# Shaping a nanobody against a wasp acylphosphatase

The target is an acylphosphatase from Braconidae, a family of parasitoid wasps. The binding site spans several β-strands and nearby loops, where charged side chains mix with hydrophobic ones. The binder is a 112-residue nanobody (VHH).

Target sequence: MQNNIGLDFEVFGRVQGVFFRKYTQKKAEELFIKGWCMNTKEGSVVGRLEGDKQKIEEMKEWLRVTGSPQSSIVDVKFKNEQIIDKINYPNFAIKK

Starting binder sequence: EVQLVESGGGLVQAGGSLRLSCVASGITISGHYLAWYRQPPGNERDWVATIIDDVTLYADSVKGRFTVSRDNAKNTLYLQMNSLEPEDTATYYCWDFDSDIWGQGTLVTVSS

Predicted starting complex, target first:
């Protein structure tokens, strides 16, 4: 009945040096989503989202079309989306 | 054709160690977002470890016992599993985010 969803993501565009990870963390916290995000050496932001199905869909939309104020999102990939029977993270963390 | 092939599974006594390998072909995995998952018998597939760039992440249940690494020259992802427990019994899969390809899995059985 209650389903938690997990998925992995990568966001492409001007998404580093624009506080993207900080705004991602803030948005995830607003939606009670756990996980993490980090900058990659290739200029993207990657991460993991785990939370309520409906909140996860809101987060995906935010990652597609909004992001941080100074960001410019070119593409977002969501993969490995599955129902999970437990949340694997205590919070939403920025990894360095 | 892009493939990931796991190996190194088997039967081991509790407290023992195994090293799993995941060899990639058709792609170069350097810089890729890679992960190990496991599926215990009759259960959902569970996350075990992730490696991207120089960052590694581990599920709480394996932290301190398992180490994920990669050897770019051999195009191979590894999972070193130490202090194995019966609860680690599962089929272990490697997954590459970039290509969205899973391996076929390698069975690890830990006996008491």
């Amino acid at each position: 009945m209650q389903n938690n969803i997990g998925l992995d993501f990568e966001v492409f565009g001007r998404v580093q040096g624009v506080f993207f990870r900080k705004y991602t963390q803030k948005k995830a916290e607003e939606l009670f989503i756990k996980g993490w995000c980090m900058n990659t050496k290739e200029g993207s932001v990657v991460g993991r989202l785990e939370g309520d199905k409906q909140k996860i869909e809101e987060m995906k939309e935010w990652l597609r079309v909004t992001g941080s104020p100074q960001s410019s999102i070119v593409d977002v990939k969501f993969k490995n989306e599955q129902i999970i029977d437990k949340i694997n993270y205590p919070n939403f963390a920025i990894k360095k | 054709e892009v493939q990931l092939v796991e190996s190194g599974g088997g039967l081991v006594q509790a407290g023992g160690s195994l090293r799993l390998s995941c060899v990639a072909s058709g792609i170069t995995i350097s810089g890729h977002y890679l992960a190990w998952y496991r599926q215990p018998p009759g259960n959902e597939r569970d996350w075990v470890a992730t490696i991207i760039d120089d960052v590694t992440l581990y599920a709480d249940s394996v932290k301190g016992r398992f180490t994920v690494s990669r050897d770019n020259a051999k195009n191979t992802l590894y999972l070193q599993m130490n202090s194995l427990e019966p609860e680690d019994t599962a089929t272990y899969y490697c997954w590459d985010f970039d290509s969205d390809i899973w391996g076929q899995g390698t069975l690890v059985t830990v006996s008491s």

All structures and outcomes here come from computational prediction, not from experiment. Residues are numbered sequentially along each chain, without an antibody numbering scheme. Every replacement is made in the binder, and each trial is built on and compared with the incumbent, the best design so far.

## CDR1 and CDR2, facing target W36, M38 and V46

Trial 1. Would you expect L57->M to destabilise the binder–target complex?

Prediction: No, the complex is likely stabilised. In CDR2, methionine lies against target W36 and K95, as leucine does. Its flexible, unbranched chain may fit them better, though the contacts do not explain the gain. Binder D53 and D54 even lose their hydrogen bond and salt bridge to target K41. M57 is carried forward.

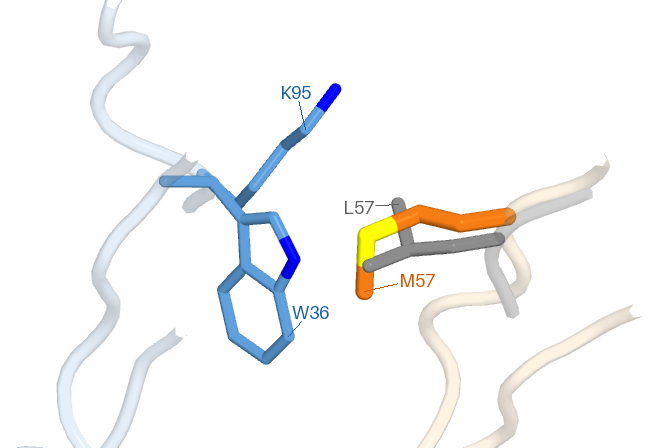
L57->M beside target W36 and K95, with the old side chain gray, the new one orange and the target residues blue. In every panel, a dashed line is a polar contact in that particular model; only those that persist from model to model count as bonds in the text.

Trial 2. What is the expected effect of T50->F with M57->F on binding?

Prediction: Binding is expected to diminish greatly, and the pair is dropped. In the incumbent's CDR2, T50 makes no consistent contact, while M57 rests on target W36 and K95. The variant has no reliable modelled placement. Two rigid rings may crowd this area, but neither can be blamed alone.

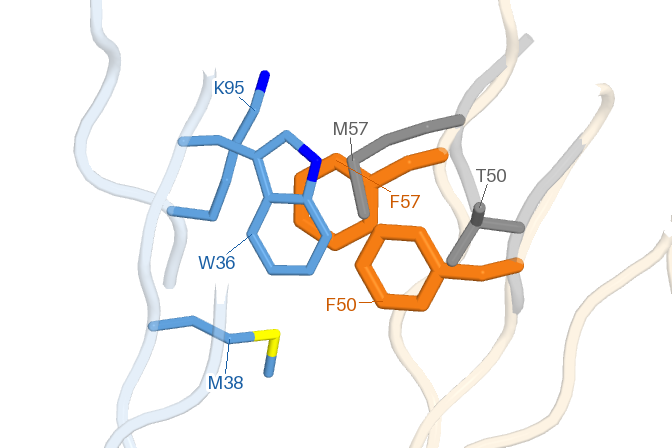
T50->F and M57->F near target W36, M38 and K95.

Trial 3. Suppose Y33->F and I52->V were present. Would the nanobody become a poorer binder?

Prediction: No, it is predicted to be a better one, and both replacements join the incumbent. In CDR1, F33 lacks the hydroxyl that hydrogen-bonds to target D8, but keeps its ring against target D8, W36 and V46. In CDR2, the shorter V52 keeps target M38 and gives up target V46.

Elsewhere, binder D53 and D54 regain their links to target K41, binder F97 reaches target K77, and binder R45 loses a backbone hydrogen bond to target Q82. Slightly smaller side chains may let the surfaces settle together, though this trial cannot divide the credit.

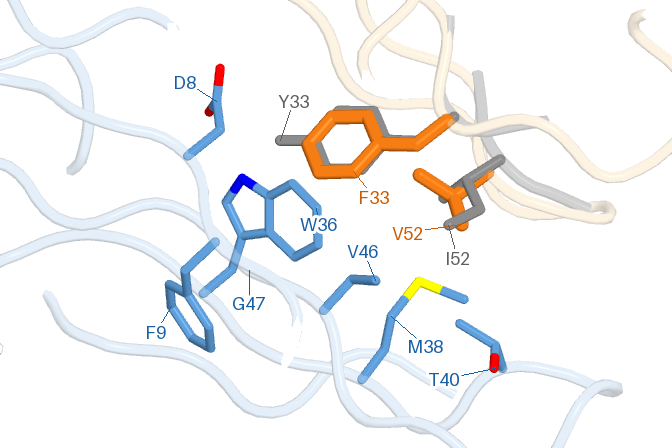
Y33->F and I52->V among target D8, W36, M38 and V46.

Trial 4. Does F33->W reduce the binder's affinity for the target?

Prediction: Yes, predicted affinity falls sharply, so F33 stays. Its ring sits against target D8, W36 and V46, and with tryptophan no dependable complex emerges. Since both tyrosine and phenylalanine fit here, the space probably suits a single ring better than the larger indole.

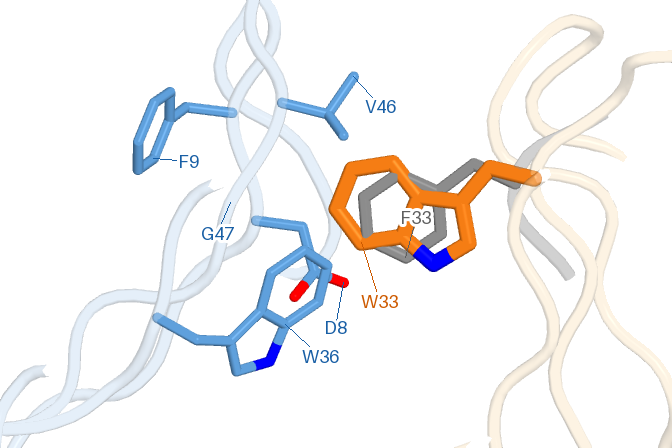
F33->W beside target D8, W36 and V46.

Trial 5. Would the V52->Y variant hurt the binder's grip on the target?

Prediction: Yes, modelled binding is much weaker, and V52 is kept. Valine touches target M38, whereas the tyrosine variant cannot be placed with confidence. A long aromatic side chain probably overfills a space that accommodates valine or isoleucine.

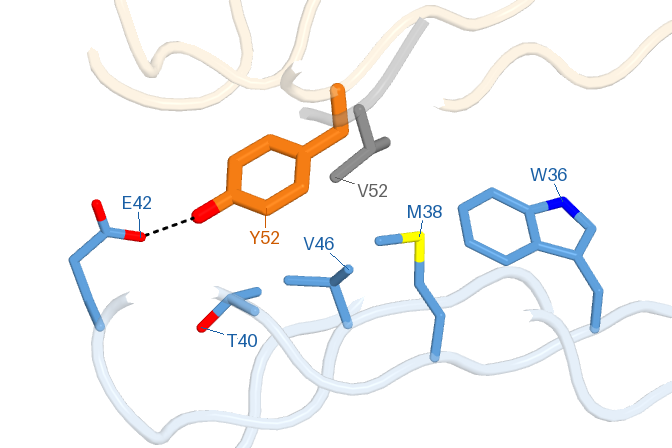
V52->Y near target W36, M38, T40, E42 and V46.

## CDR3 at target D8 and K79, along with CDR2

Trial 6. How do W95->F and F97->Y together affect affinity?

Prediction: Computed affinity decreases greatly, and the incumbent stands. In its CDR3, W95 covers target D8, K79 and N80, while F97 lies across target D8, F9, E10, K77 and K79 and forms a backbone hydrogen bond with that last lysine. The variant's binding position is uncertain. Keeping both residues aromatic is apparently not enough.

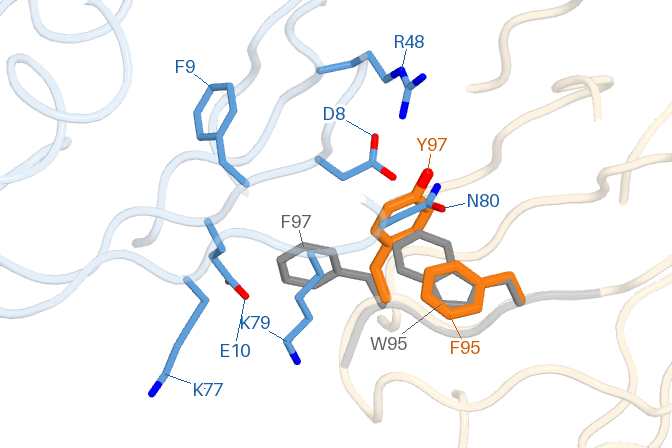
W95->F and F97->Y laid onto the incumbent's pose, near target D8, E10, K79 and N80.

Trial 7. Would you expect D54->K with F97->K to destabilise the complex?

Prediction: Yes, the complex is likely much less stable, so neither is kept. The first replacement reverses the CDR2 charge that pairs with target K41, and the second removes the ring lying over target D8 to E10. No trustworthy bound structure results. Charge repulsion and lost packing are both plausible causes.

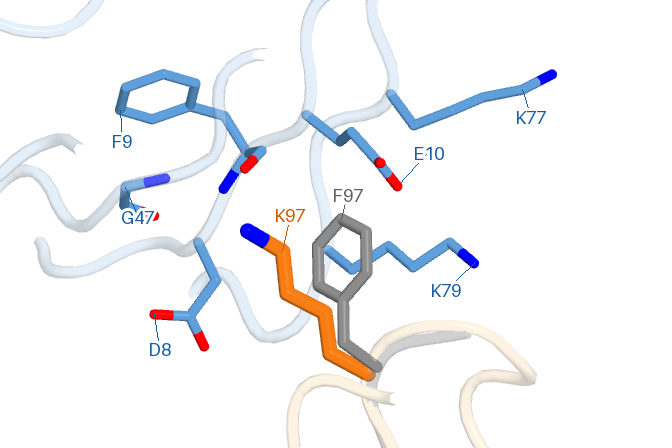
F97->K laid onto the incumbent's pose, near target D8, E10, K77 and K79.

Trial 8. In short, what should D53->Y with F97->R do to binding?

Prediction: They are expected to diminish it severely and are set aside. Binder D53 touches target K41 and hydrogen-bonds to its backbone, while binder F97 spreads over the strands. Arginine could in principle pair with target D8 or E10, yet the variant finds no convincing placement. Charge may be a poor substitute for the ring, although the tyrosine could also contribute.

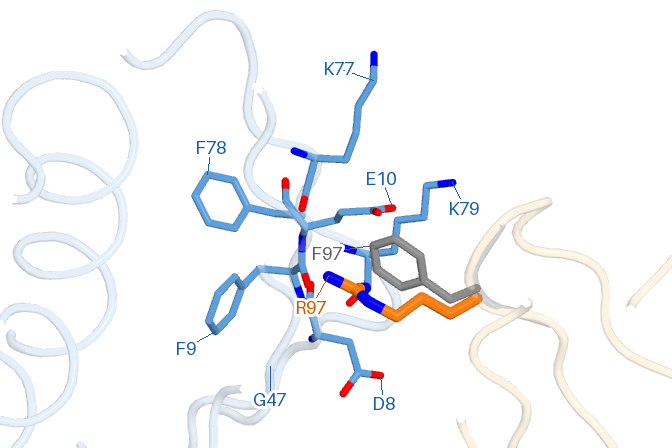
F97->R laid onto the incumbent's pose, beside target D8, F9, E10 and K79.

Trial 9. Suppose F97->Y and D100->Y were present. Would this be a poorer binder?

Prediction: Yes, a far poorer one is predicted, and the incumbent is unchanged. Both original CDR3 residues touch target K79, and the variant's contacts cannot be read reliably. The added hydroxyl may fit badly, and a bulky neutral ring may suit that lysine less well than aspartate.

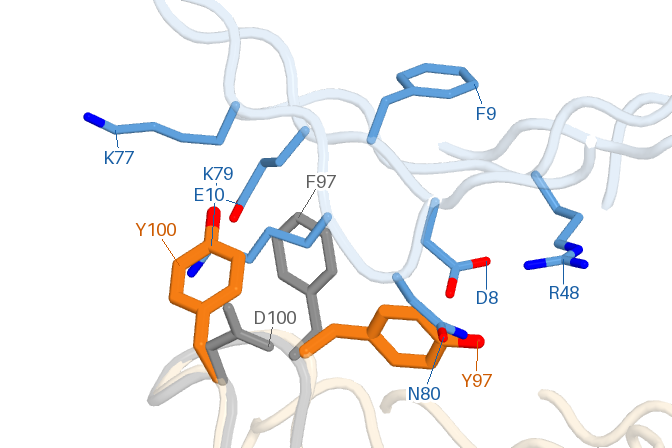
F97->Y and D100->Y laid onto the incumbent's pose, near target E10, K77, K79 and N80.

Trial 10. Does V52->A with D98->M reduce affinity?

Prediction: Yes, modelled affinity drops steeply, and both are discarded. Binder V52 meets target M38. In CDR3, D98 sits near the like-charged target E10 and makes a backbone hydrogen bond to target K79. Methionine removes that charge, but the variant has no settled position on the target. Alanine may be too short to reach target M38, though its effect is not isolated.

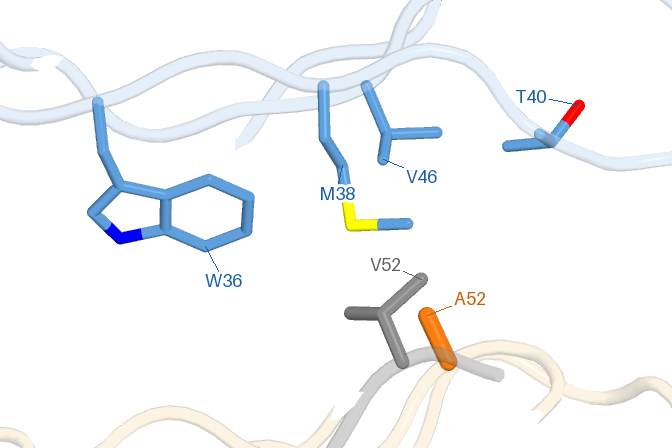
V52->A beside target W36, M38, T40 and V46.

Trial 11. Would M57->L with W95->S hurt the binder's grip?

Prediction: Yes, the predicted grip is far weaker, so the incumbent remains. Binder M57 contacts target W36 and K95, and binder W95 contacts target D8, K79 and N80. The variant gives no credible complex. Because leucine at 57 supports an interface in the starting design, shrinking the broad tryptophan to serine is the likelier cause, though unproven.

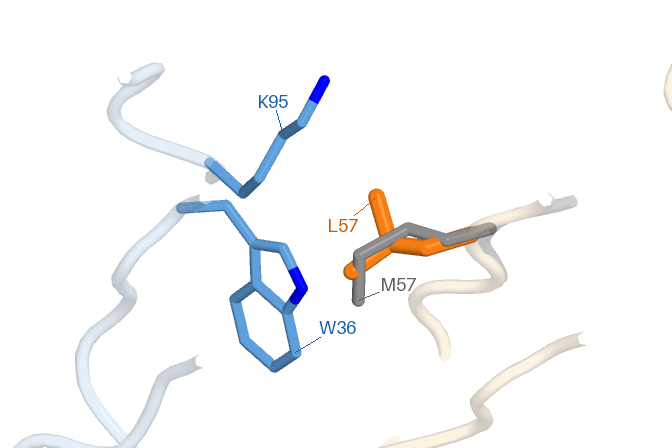
M57->L next to target W36 and K95.

## The packing around binder positions 97 and 52

Trial 12. What is the effect of F97->Y alone on affinity?

Prediction: Computed affinity decreases greatly, and F97 stays. Tyrosine keeps most of the ring's contacts and adds a hydrogen bond to the backbone of target E10, but loses target K77. Binder D98 loses its backbone hydrogen bond to target K79 and its closeness to target E10, and binder D54 loses its salt bridge to target K41.

Binder Y37, R45 and T50 gain contacts with target D8, Q82 and W36, respectively, without making up the loss. The hydroxyl may shift how CDR3 sits, so a new hydrogen bond need not mean a better interface. This replacement could be enough to account for trials 6 and 9.

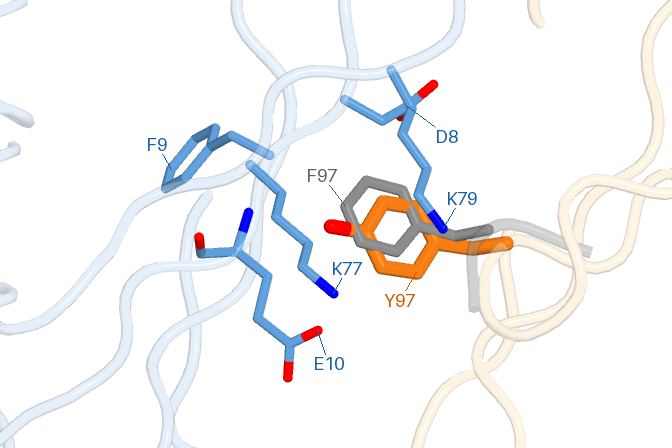
F97->Y among target D8, F9, E10, K77 and K79.

Trial 13. Would you expect F97->M to destabilise the complex?

Prediction: Yes, it is likely destabilised to a large degree, and the replacement is dropped. Phenylalanine spans the target strands carrying D8 and K79, while methionine leaves the binder without a reliable placement. Hydrophobicity alone seems insufficient. Together with the tyrosine result, this suggests a need for a flat ring with no polar tip.

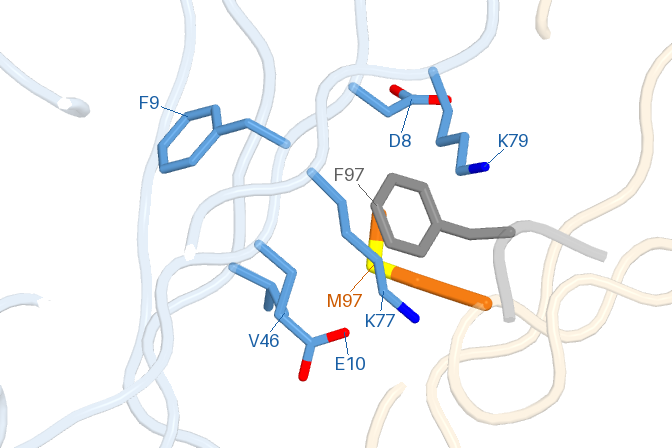
F97->M near target D8, F9, E10, K77 and K79.

Trial 14. Briefly, what is the expected effect of V52->I on binding?

Prediction: It is expected to diminish binding, so valine is retained. Isoleucine touches target W36 and V46 as well as M38, but its extra carbon may hold the surfaces slightly apart. More contact does not guarantee a better fit. This reversal supports a contribution from V52 in trial 3, while leaving the value of Y33->F open.

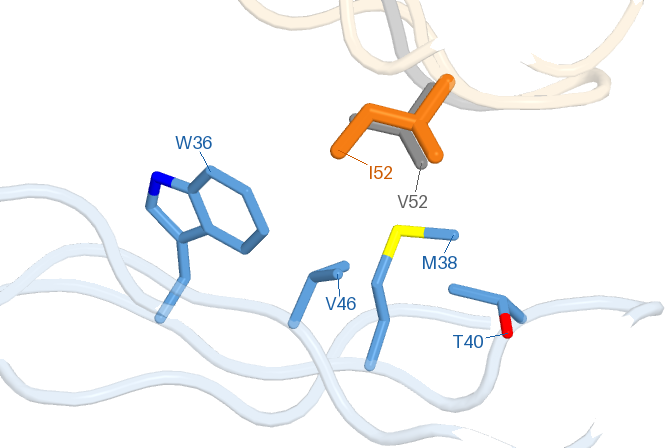
V52->I beside target W36, M38, T40 and V46.

## The flanks of CDR3 and CDR2

Trial 15. Suppose W95->L and D98->G were present. Would the nanobody bind more poorly?

Prediction: Yes, it is predicted to bind far more poorly, and neither is adopted. Leucine offers target D8, K79 and N80 less surface than tryptophan does. Glycine may loosen the CDR3 backbone where it hydrogen-bonds to target K79. The bound arrangement is uncertain, and either change could be responsible.

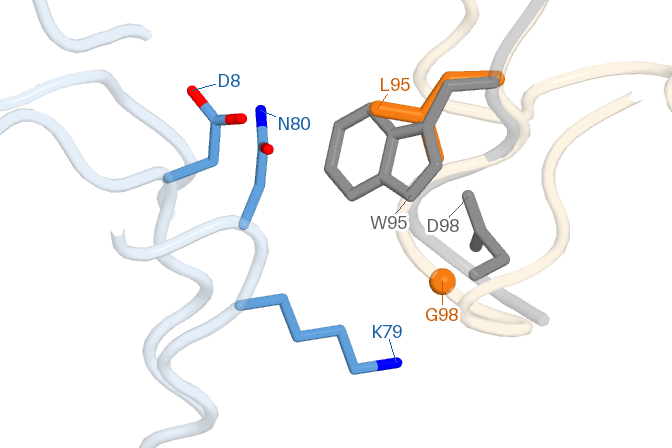
W95->L and D98->G laid onto the incumbent's pose, near target D8, K79 and N80.

Trial 16. Does T50->Y with D100->Q reduce affinity?

Prediction: Yes, predicted affinity is much lower, and the incumbent holds. Binder T50 only grazes target W36, and binder D100 leans on target K79. No dependable structure is found for the new complex. As in trial 2, a ring at position 50 may lack room, but both trials include a second replacement.

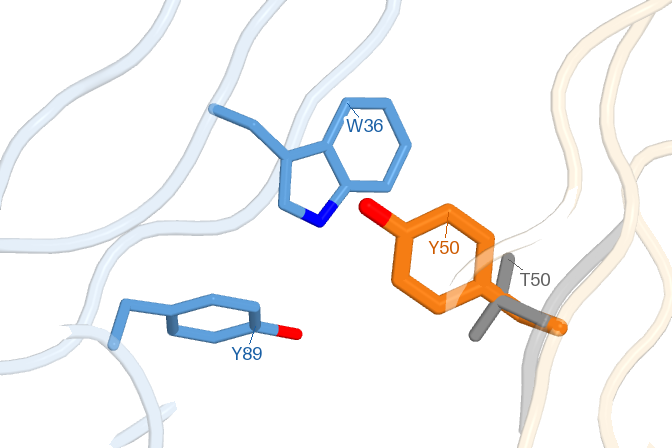
T50->Y laid onto the incumbent's pose, near target W36 and Y89.

Trial 17. Would D53->E with F97->L hurt the binder's grip?

Prediction: Yes, modelled binding weakens greatly, and the pair is rejected. Glutamate lengthens the side chain that meets target K41, and leucine puts a branched group where the flat ring covers the target strands. The variant cannot be positioned convincingly. Trials 12 and 13 make the lost phenylalanine the main suspect, without clearing the glutamate.

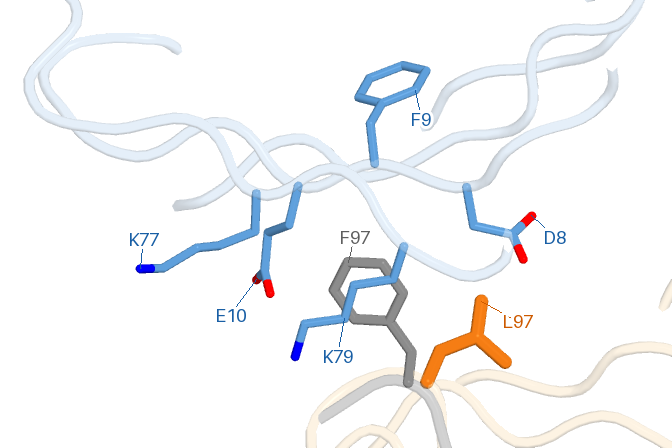
F97->L laid onto the incumbent's pose, beside target D8, F9, E10, K77 and K79.

Trial 18. How do D53->H and D98->K together affect affinity?

Prediction: Computed affinity increases, and both replacements are carried forward. Histidine still touches target K41 and hydrogen-bonds to its backbone. Lysine preserves the backbone hydrogen bond to target K79 while removing a negative charge near target E10. Relief of that repulsion is a plausible reason, although no new salt bridge appears and the histidine's share is unknown.

Elsewhere, binder V55 gains contact with target K95. Binder D54 loses its salt bridge to target K41, and binder W95 and F97 no longer touch target K79 and K77, respectively.

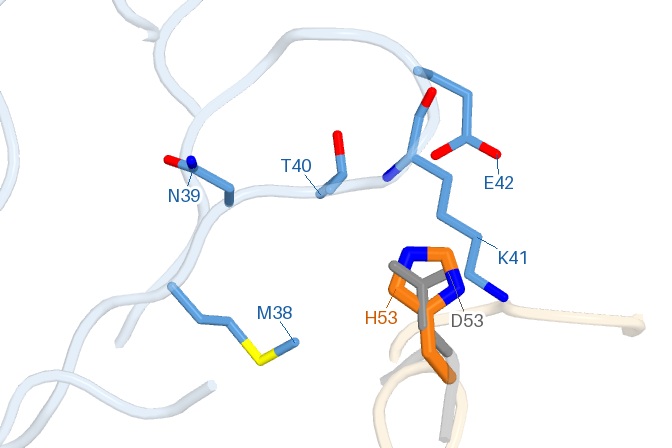
D53->H near target M38, N39, T40, K41 and E42.

## The whole interface

The best design comes from trial 18 and carries Y33->F, I52->V, D53->H, L57->M and D98->K. It is predicted to bind far better than the starting design, and its interface is modelled with confidence.

Final binder sequence: EVQLVESGGGLVQAGGSLRLSCVASGITISGHFLAWYRQPPGNERDWVATIVHDVTMYADSVKGRFTVSRDNAKNTLYLQMNSLEPEDTATYYCWDFKSDIWGQGTLVTVSS

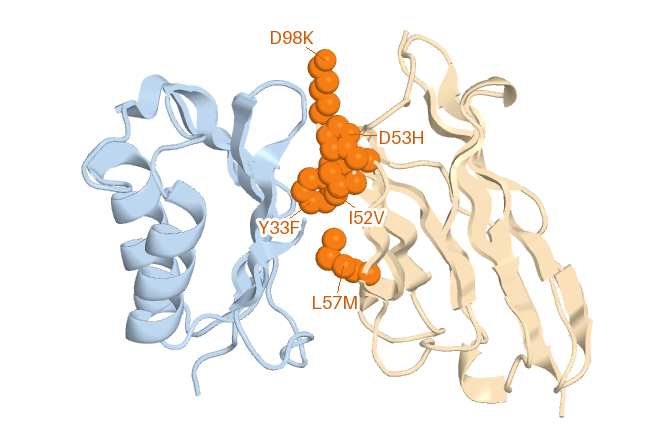
The whole final complex, with the target pale blue, the binder pale orange and the side chains that differ from the start as orange spheres.

What does this target want from a binder? The predictions favor closely sized hydrophobic side chains laid across its strands. The clearest cases are binder F97 over target D8, F9, E10 and K79, a single ring at binder position 33 against target D8, W36 and V46, and a compact valine at binder position 52 beside target M38. Methionine is preferred to leucine at binder position 57, against target W36 and K95. Binder W95 also appears worth keeping, though it is only ever replaced alongside another residue.

Around this core, the favored design keeps backbone hydrogen bonds from binder positions 97 and 98 to target K79, and pairs H53 with K98, leaving no acid at 98 to face target E10. Its framework residues Y37 and W102 meet target N80, and its W47 meets target N88 and Y89, though none of these is tested. The salt bridge to target K41 seems dispensable.

The predictions argue against tyrosine or methionine at binder position 97, tryptophan at 33, and isoleucine or tyrosine at 52. With less certainty, since the evidence comes from paired replacements, they also discourage rings at 50, smaller residues at 52 or 95, and leucine or a positive charge at 97.